A helical minibinder against a DUF2845 domain

The target, a DUF2845 domain-containing protein from Gammaproteobacteria: MKALLLPLALCLPLAAHASSTLRCESGLVSLGDSSAKVFNQCGEPVSQDFIGFKEVGDEYGFRNEVKVEEWTYGPRNGMYYFLKFEGGRLSKISSKRGN

The starting design, an 86-residue minibinder: DLQQLQRQLERFQRAMQRDVAQQQREIADMEREIREHEENGEGDSEEGRKLKRNLRRMKQMWARTLARMQARYQQMAAEVQQAQQQ

Structure prediction before any mutation:
Amino acid sequence: MKALLLPLALCLPLAAHASSTLRCESGLVSLGDSSAKVFNQCGEPVSQDFIGFKEVGDEYGFRNEVKVEEWTYGPRNGMYYFLKFEGGRLSKISSKRGN
Amino acid sequence: DLQQLQRQLERFQRAMQRDVAQQQREIADMEREIREHEENGEGDSEEGRKLKRNLRRMKQMWARTLARMQARYQQMAAEVQQAQQQ
Repeated sequence: MKALLLPLALCLPLAAHASSTLRCESGLVSLGDSSAKVFNQCGEPVSQDFIGFKEVGDEYGFRNEVKVEEWTYGPRNGMYYFLKFEGGRLSKISSKRGN
Repeated sequence: DLQQLQRQLERFQRAMQRDVAQQQREIADMEREIREHEENGEGDSEEGRKLKRNLRRMKQMWARTLARMQARYQQMAAEVQQAQQQ
């Protein structure tokens, strides 16, 4: 049933990706980028929220907390962008159309 | 339970201290980048001025975050204090 896989299921592995990049006025930002780089590329967010600390473990069994915060950008062409930072590193990019 | 609240307070304090140290390292990295532009005669270029402006704004944003963390720490400390009086 080769035809079923090619024409209809063609690009669906692409739908498994969360957003991994965001184009900002001064350049591109990607997951893993530092908060300083994101600020330089995207500018000051319209809001910044301190969420709390998240526990992370290492290979040696030590438990440490990293800061979790969320930066909001927009509206830009009707869209809002939410950038989550964990330990100062961009960990998630999501978007929502505003009204 | 008082002991659980005390452990949460101590963990929060250590996490704040670690975050302050990380922010200081990021600030130092940005300051180094600014100095490199100045040494190359690019301190007054658009890119050099943007870096300085961005560092100043990031410091202000980080100071607000630190204040929020400190306020939450104080709230947790008050909860521990009240539990100790019961």

The site ran from a target helix bearing Ser35, Ala36, Phe39 and Asn40 across strands bearing Gln48, Phe50, Phe53, Asn64, Glu65, Lys67 and Trp71. The binder's first helix lay against target Phe53 and the polar residues nearby, reaching Ala36 farther along. Its second helix ran from target Phe39 past Gln48 to Phe50. All structures and binding effects described here were computed, and none was measured in an experiment.

Step 1. R18N left predicted binding about the same. Arg18, in the binder's first helix, had rested against target Asn64 and hydrogen-bonded to it and to the backbone of Glu65. The shorter asparagine made no lasting contact, which suggested that these bonds contributed little. The mutation was not kept.

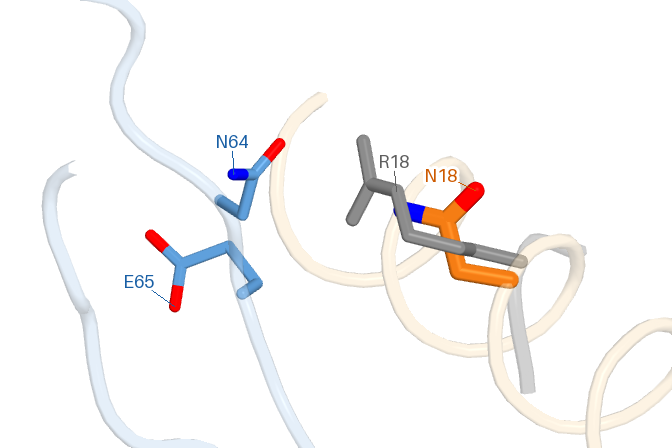
R18N near target Asn64 and Glu65, with the old side chain in gray, the new one in orange and target residues in blue. Only one of the repeated predictions is pictured each time, with dashes for its possible hydrogen bonds; the text counts only contacts that most of the models share.

Step 2. M61K was predicted to bind much worse. Met61, in the binder's second helix, had nestled among target Phe39, Pro45, Gln48 and Trp71. With lysine, the binder could not be placed reliably, so its contacts were unknown. Burying a charge in this largely nonpolar pocket was the likely difficulty, and methionine stayed.

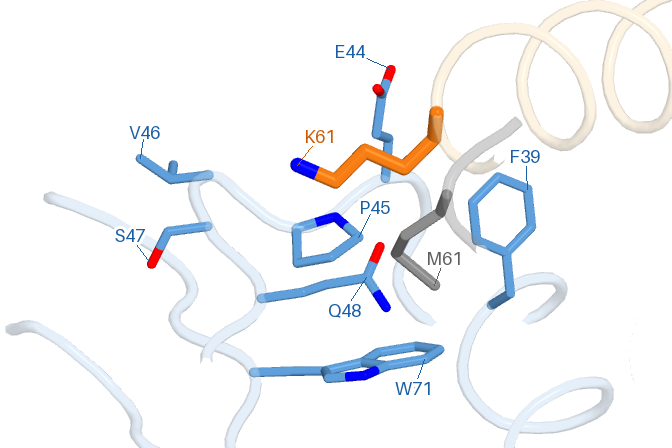
M61K with target Phe39, Pro45, Gln48 and Trp71.

Step 3. Q22I performed on a par with the best design so far in silico. Gln22, in the binder's first helix, had hydrogen-bonded to the backbone of target Gly87. Isoleucine could not form that bond but leaned against the same loop residue. Either kind of contact seemed acceptable, and glutamine was retained.

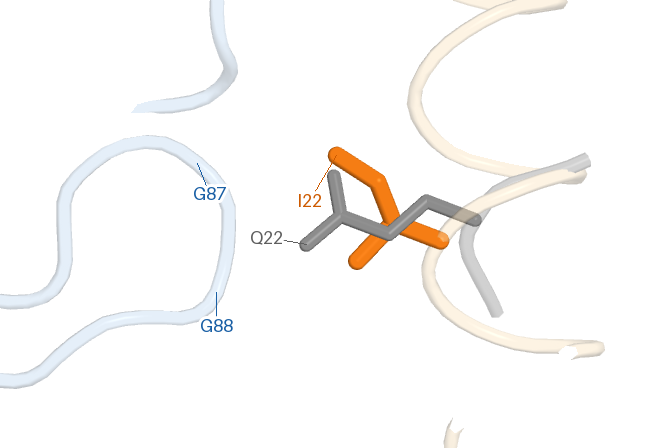
Q22I beside target Gly87 and Gly88.

Step 4. M69S came out far behind in the prediction. Met69, in the binder's second helix, had lain against target Phe50 and Phe53, whereas serine had no consistent partner. A small polar group probably left these aromatic rings poorly covered. The mutation was dropped.

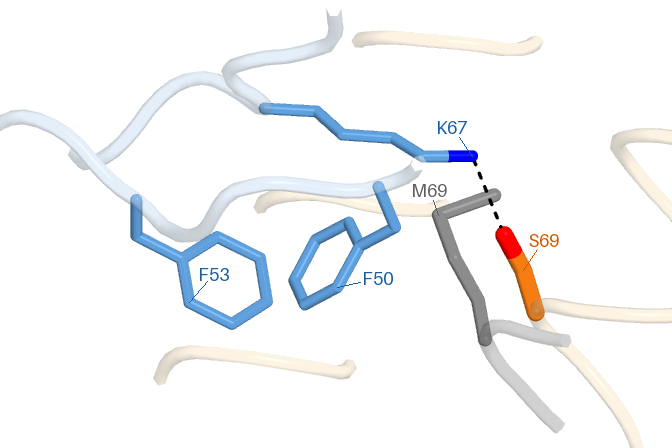
M69S with target Phe50, Phe53 and Lys67.

Step 5. With M30F, predicted binding was essentially unchanged. Met30, in the binder's first helix, had touched target Ala36, and phenylalanine reached Asn40 as well. Elsewhere, binder Arg72 gained a hydrogen bond to the backbone of target Phe50, while binder Arg18 let go of target Asn64. There was evidently room for a ring, but with no net benefit it was not adopted.

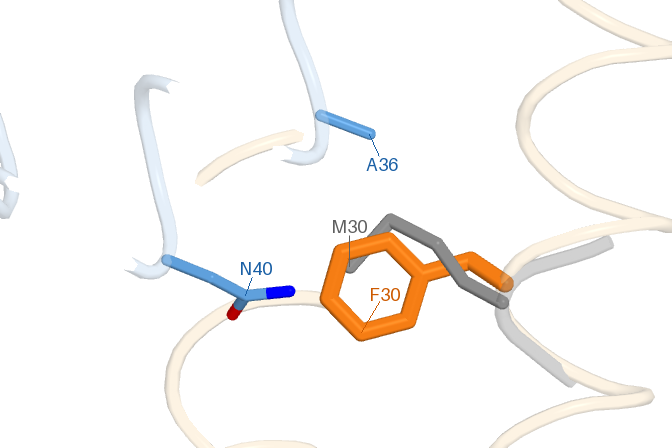
M30F against target Ala36 and Asn40.

Step 6. M58N underperformed by a wide margin in silico. Met58, in the binder's second helix, had covered target Ala36 and Phe39. Asparagine reached only Phe39, and binder Arg18 lost its hydrogen bond to target Asn64. A short amide was probably a poor match for the nonpolar face of the target helix, and it was discarded.

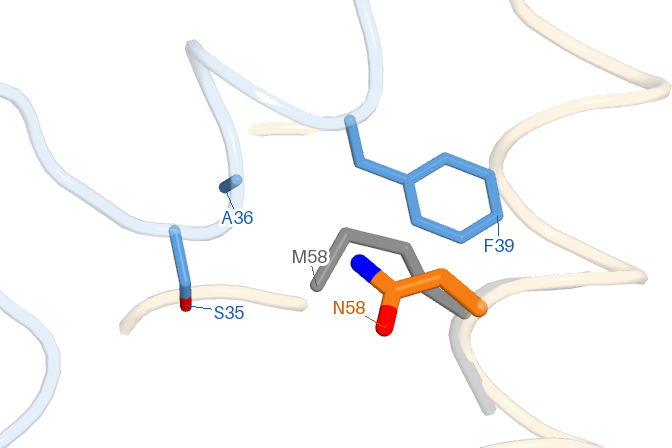
M58N with target Ser35, Ala36 and Phe39.

Step 7. A15M was predicted to bind worse. Ala15, in the binder's first helix, had sat against target Phe53, and methionine extended to Val66 and Lys67 too. However, the binder's Met69 lost target Phe53 and its Arg72 no longer rested on target Phe50. The added bulk may have disturbed the fit of the second helix, so the mutation was set aside.

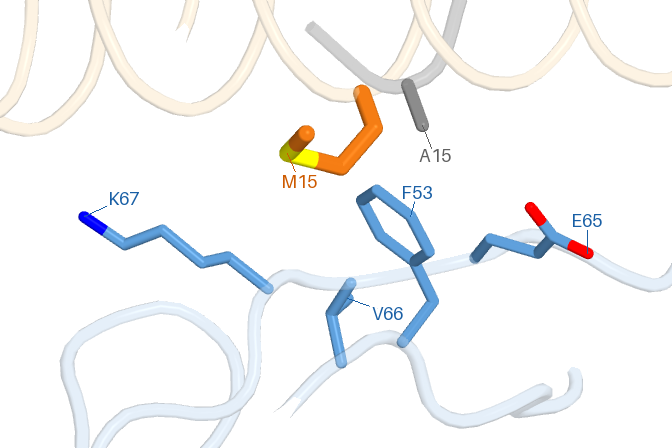
A15M among target Phe53, Glu65, Val66 and Lys67.

Step 8. R72E came out roughly level in the prediction. Arg72, in the binder's second helix, had lain along target Phe50 and hydrogen-bonded to the backbone of Ile51. Glutamate only grazed Phe50. Tolerance of a charge reversal suggested a peripheral role for this position, which remained arginine.

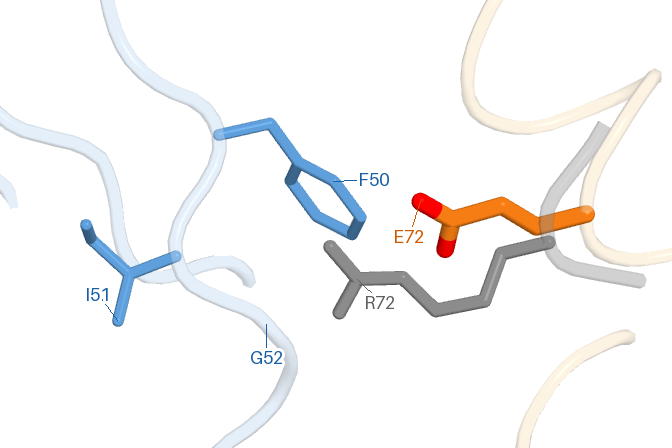
R72E near target Phe50, Ile51 and Gly52.

Step 9. A15G outperformed the best design so far in silico. Where binder Ala15 had pressed on target Phe53, glycine only brushed Phe53 and Glu65. New close contacts appeared between binder Arg11 and target Glu65, and between binder Glu26 and target Ala36. Glycine usually costs helix stability, but together with the methionine result this suggested a tight spot where less bulk let the helix settle. A15G was carried forward.

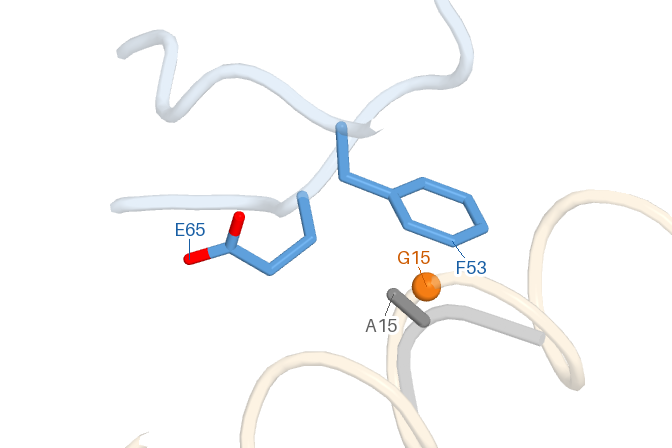
A15G facing target Phe53 and Glu65.

Step 10. R68F was predicted to bind much worse. Arg68, in the binder's second helix, had hydrogen-bonded to both the side chain and the backbone of target Gln48. Phenylalanine instead met target Phe50 and Phe53, and the binder moved on the site, its Phe12 leaving target Phe50 and its Met16 leaving target Phe53. The ring apparently gave up a polar anchor and competed for an occupied surface. Arginine was kept.

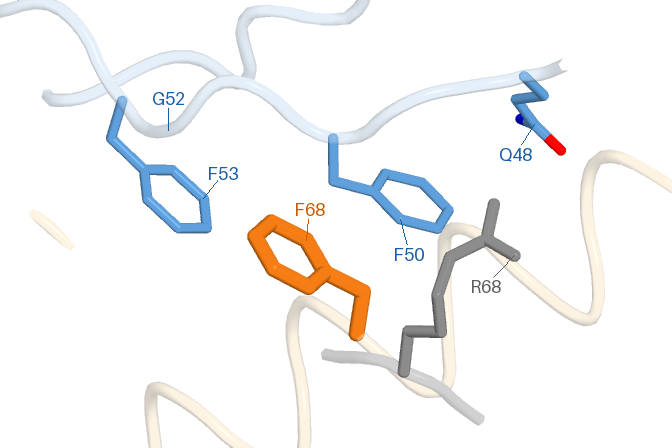
R68F with target Gln48, Phe50 and Phe53.

Step 11. F12K fell far behind in the prediction. Phe12, in the binder's first helix, had contacted target Phe50 and Phe53. Lysine kept Phe53 and formed a salt bridge with target Glu65, but the salt bridges from binder Asp19 to target Lys67 and from binder Arg64 to target Glu44 disappeared. The positive charge may have unsettled the surrounding ion pairs, and the mutation was rejected.

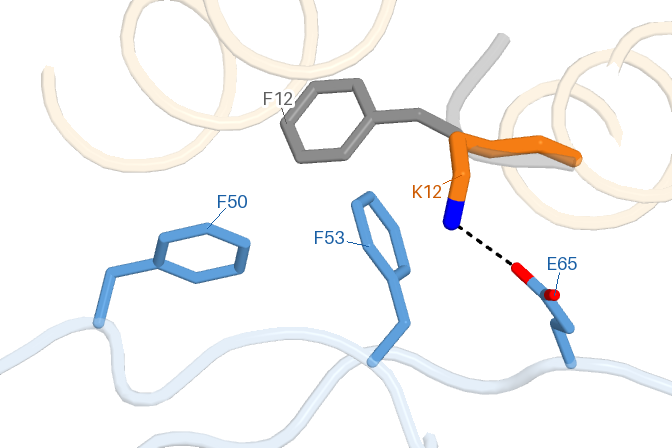
F12K with target Phe50, Phe53 and Glu65.

Step 12. Q23A underperformed heavily in silico. Gln23, in the binder's first helix, had made only glancing contact with target Lys67, yet the alanine variant gave no dependable binding arrangement. So slight a contact did not explain the result. Glutamine remained.

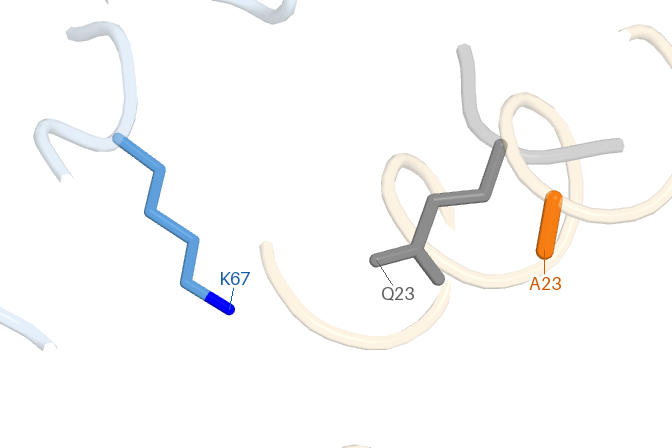
Q23A near target Lys67.

Step 13. M58F was predicted to bind better. Phenylalanine kept the contacts of binder Met58 with target Ala36 and Phe39 and added Ser35, while binder Asn54 settled against target Asn40. Hydrogen bonds from binder Gln22 to target Gly87 and from binder Glu26 to target Ser35 were lost. Broader nonpolar coverage of the target helix seemed to outweigh them, consistent with the poor showing of asparagine here. The best design so far now carried A15G+M58F.

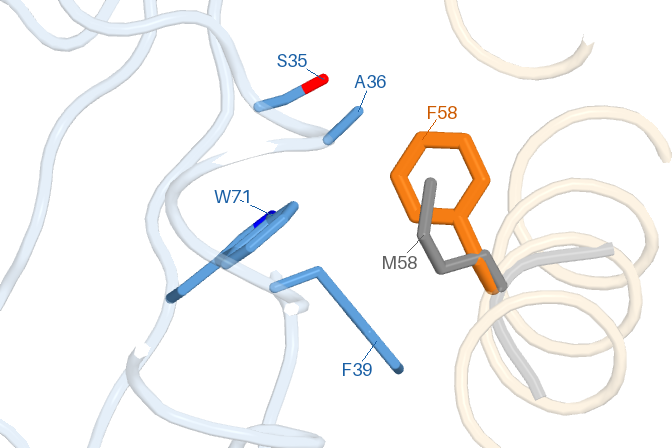
M58F with target Ser35, Ala36, Phe39 and Trp71.

Step 14. R68H came out well behind in the prediction. Binder Arg68 had still been hydrogen-bonded to target Gln48, but histidine rested on Phe50 instead. As in step 10, the binder's Phe12 lost target Phe50 and its Met16 lost target Phe53. Neither ring seemed able to replace the reach and hydrogen bonding of arginine, which stayed in place.

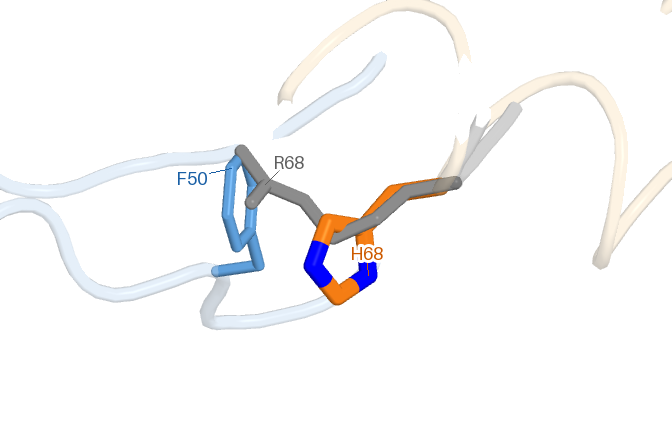
R68H near target Phe50, with the old binder laid onto the new pose.

Step 15. With M61L, the design was predicted to bind far worse. Leucine kept target Phe39, Gln48 and Trp71 but missed Pro45, which binder Met61 had reached. The first helix also changed partners, with binder Arg11 turning to target Glu55 and Arg63, and binder Phe12 and Met16 losing aromatic contacts. The pocket appeared to need methionine's length and flexibility as well as its nonpolar character, and leucine was not kept.

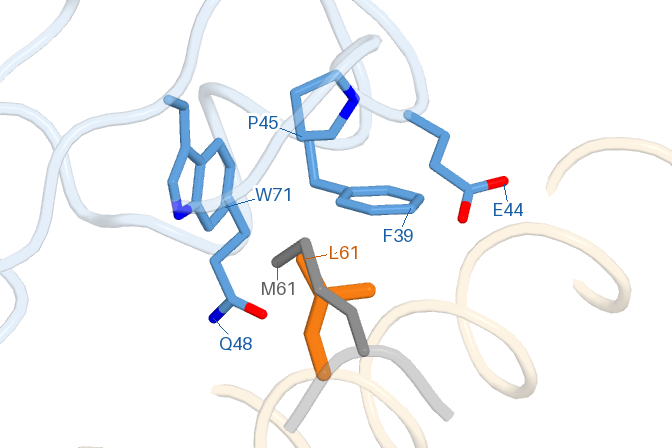
M61L with target Phe39, Pro45, Gln48 and Trp71.

Step 16. T65Q made no appreciable difference in silico. Thr65, in the binder's second helix, had hydrogen-bonded to target Gln48. Glutamine preserved that bond and added others to target Lys67 and Glu69, while binder Arg72 lost its bond to target Ile51. The new bonds may have done little more than replace bonds to water. Threonine was retained.

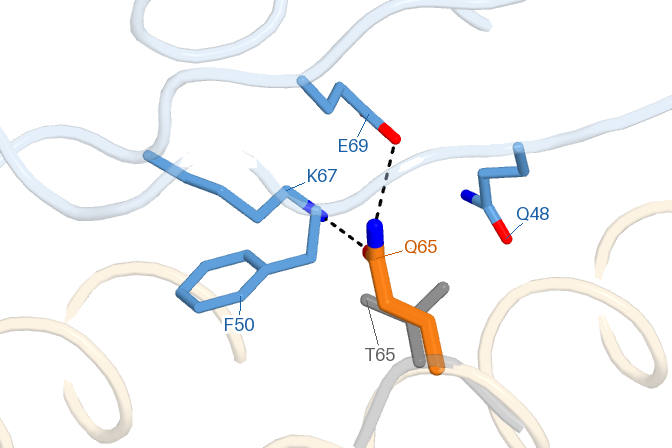
T65Q among target Gln48, Phe50, Lys67 and Glu69.

Step 17. M30I underperformed in silico. Isoleucine touched target Asn40 in place of Ala36, which both methionine and phenylalanine had reached from this binder position. The binder was repositioned, and its Phe12 and Met16 came away from target Phe50 and Phe53, respectively. Branching close to the backbone may have made isoleucine an awkward fit, and it was dropped.

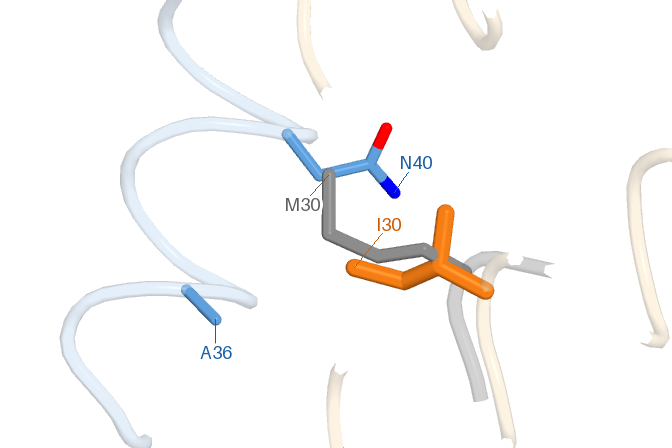
M30I near target Ala36 and Asn40, with the old binder laid onto the new pose.

Step 18. M16S came out behind in the prediction. Met16, in the binder's first helix, had lain on target Phe53, whereas serine merely skimmed Glu65. Binder Phe12 also lost target Phe50. As at binder position 69, serine was probably too small and polar to cover an aromatic surface, so methionine stayed.

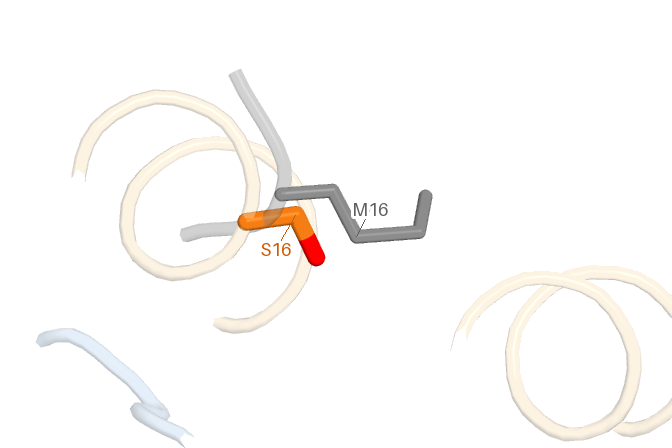
M16S, with the old binder laid onto the new pose and no target residue close enough to be drawn.

Step 19. F12E was predicted to bind about as well as the best design so far, and was not adopted. Glutamate kept binder Phe12's contact with target Phe53 but lost Phe50, while binder Arg14 gained a salt bridge with target Glu65. That pairing may have compensated. The ring thus seemed dispensable, and the setback with lysine may have reflected its charge, although lysine had been tried before M58F was introduced.

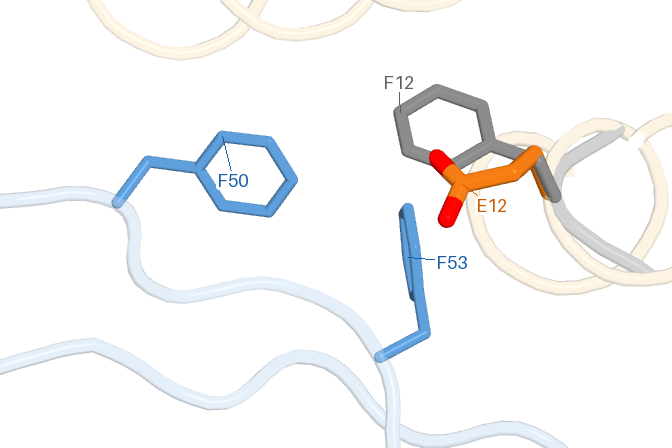
F12E with target Phe50 and Phe53.

The best design overall carried A15G+M58F. It was predicted to bind far better than the starting design, and its interface was modelled with confidence.

Its sequence: DLQQLQRQLERFQRGMQRDVAQQQREIADMEREIREHEENGEGDSEEGRKLKRNLRRFKQMWARTLARMQARYQQMAAEVQQAQQQ

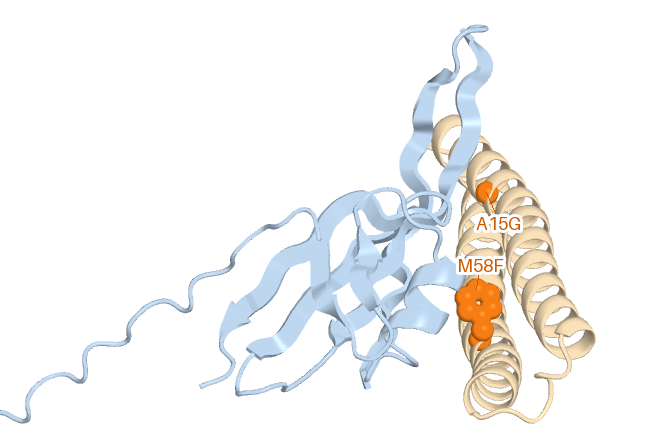
The final complex, with the target in pale blue, the binder in pale orange and the changed positions, Gly15 and Phe58, as orange spheres.

The predictions favored a binder that covered two nonpolar regions of this target. Around target Ala36, Phe39, Pro45 and Trp71, they favored phenylalanine at binder position 58 and methionine at 61, where even leucine fell short. Binder position 30 accepted methionine or phenylalanine, both of which reached target Ala36. Over target Phe50 and Phe53, they favored methionine at binder positions 16 and 69, with minimal bulk, preferably glycine, at 15. Between these regions, binder Arg68 was preferred as a long hydrogen-bond donor to target Gln48. Binder Gln23 was also best left alone, for reasons the contacts did not reveal.

The predictions disfavored small polar residues at binder positions 16, 58 and 69, lysine at 12 or 61, added bulk at 15, isoleucine at 30 and rings at 68. Binder positions 18, 22, 65 and 72 each tolerated the substitution tried, as did 12 with glutamate. Additional contacts alone did not ensure better predicted binding, which seemed to depend more on side chains that fitted their own patch without unseating their neighbors.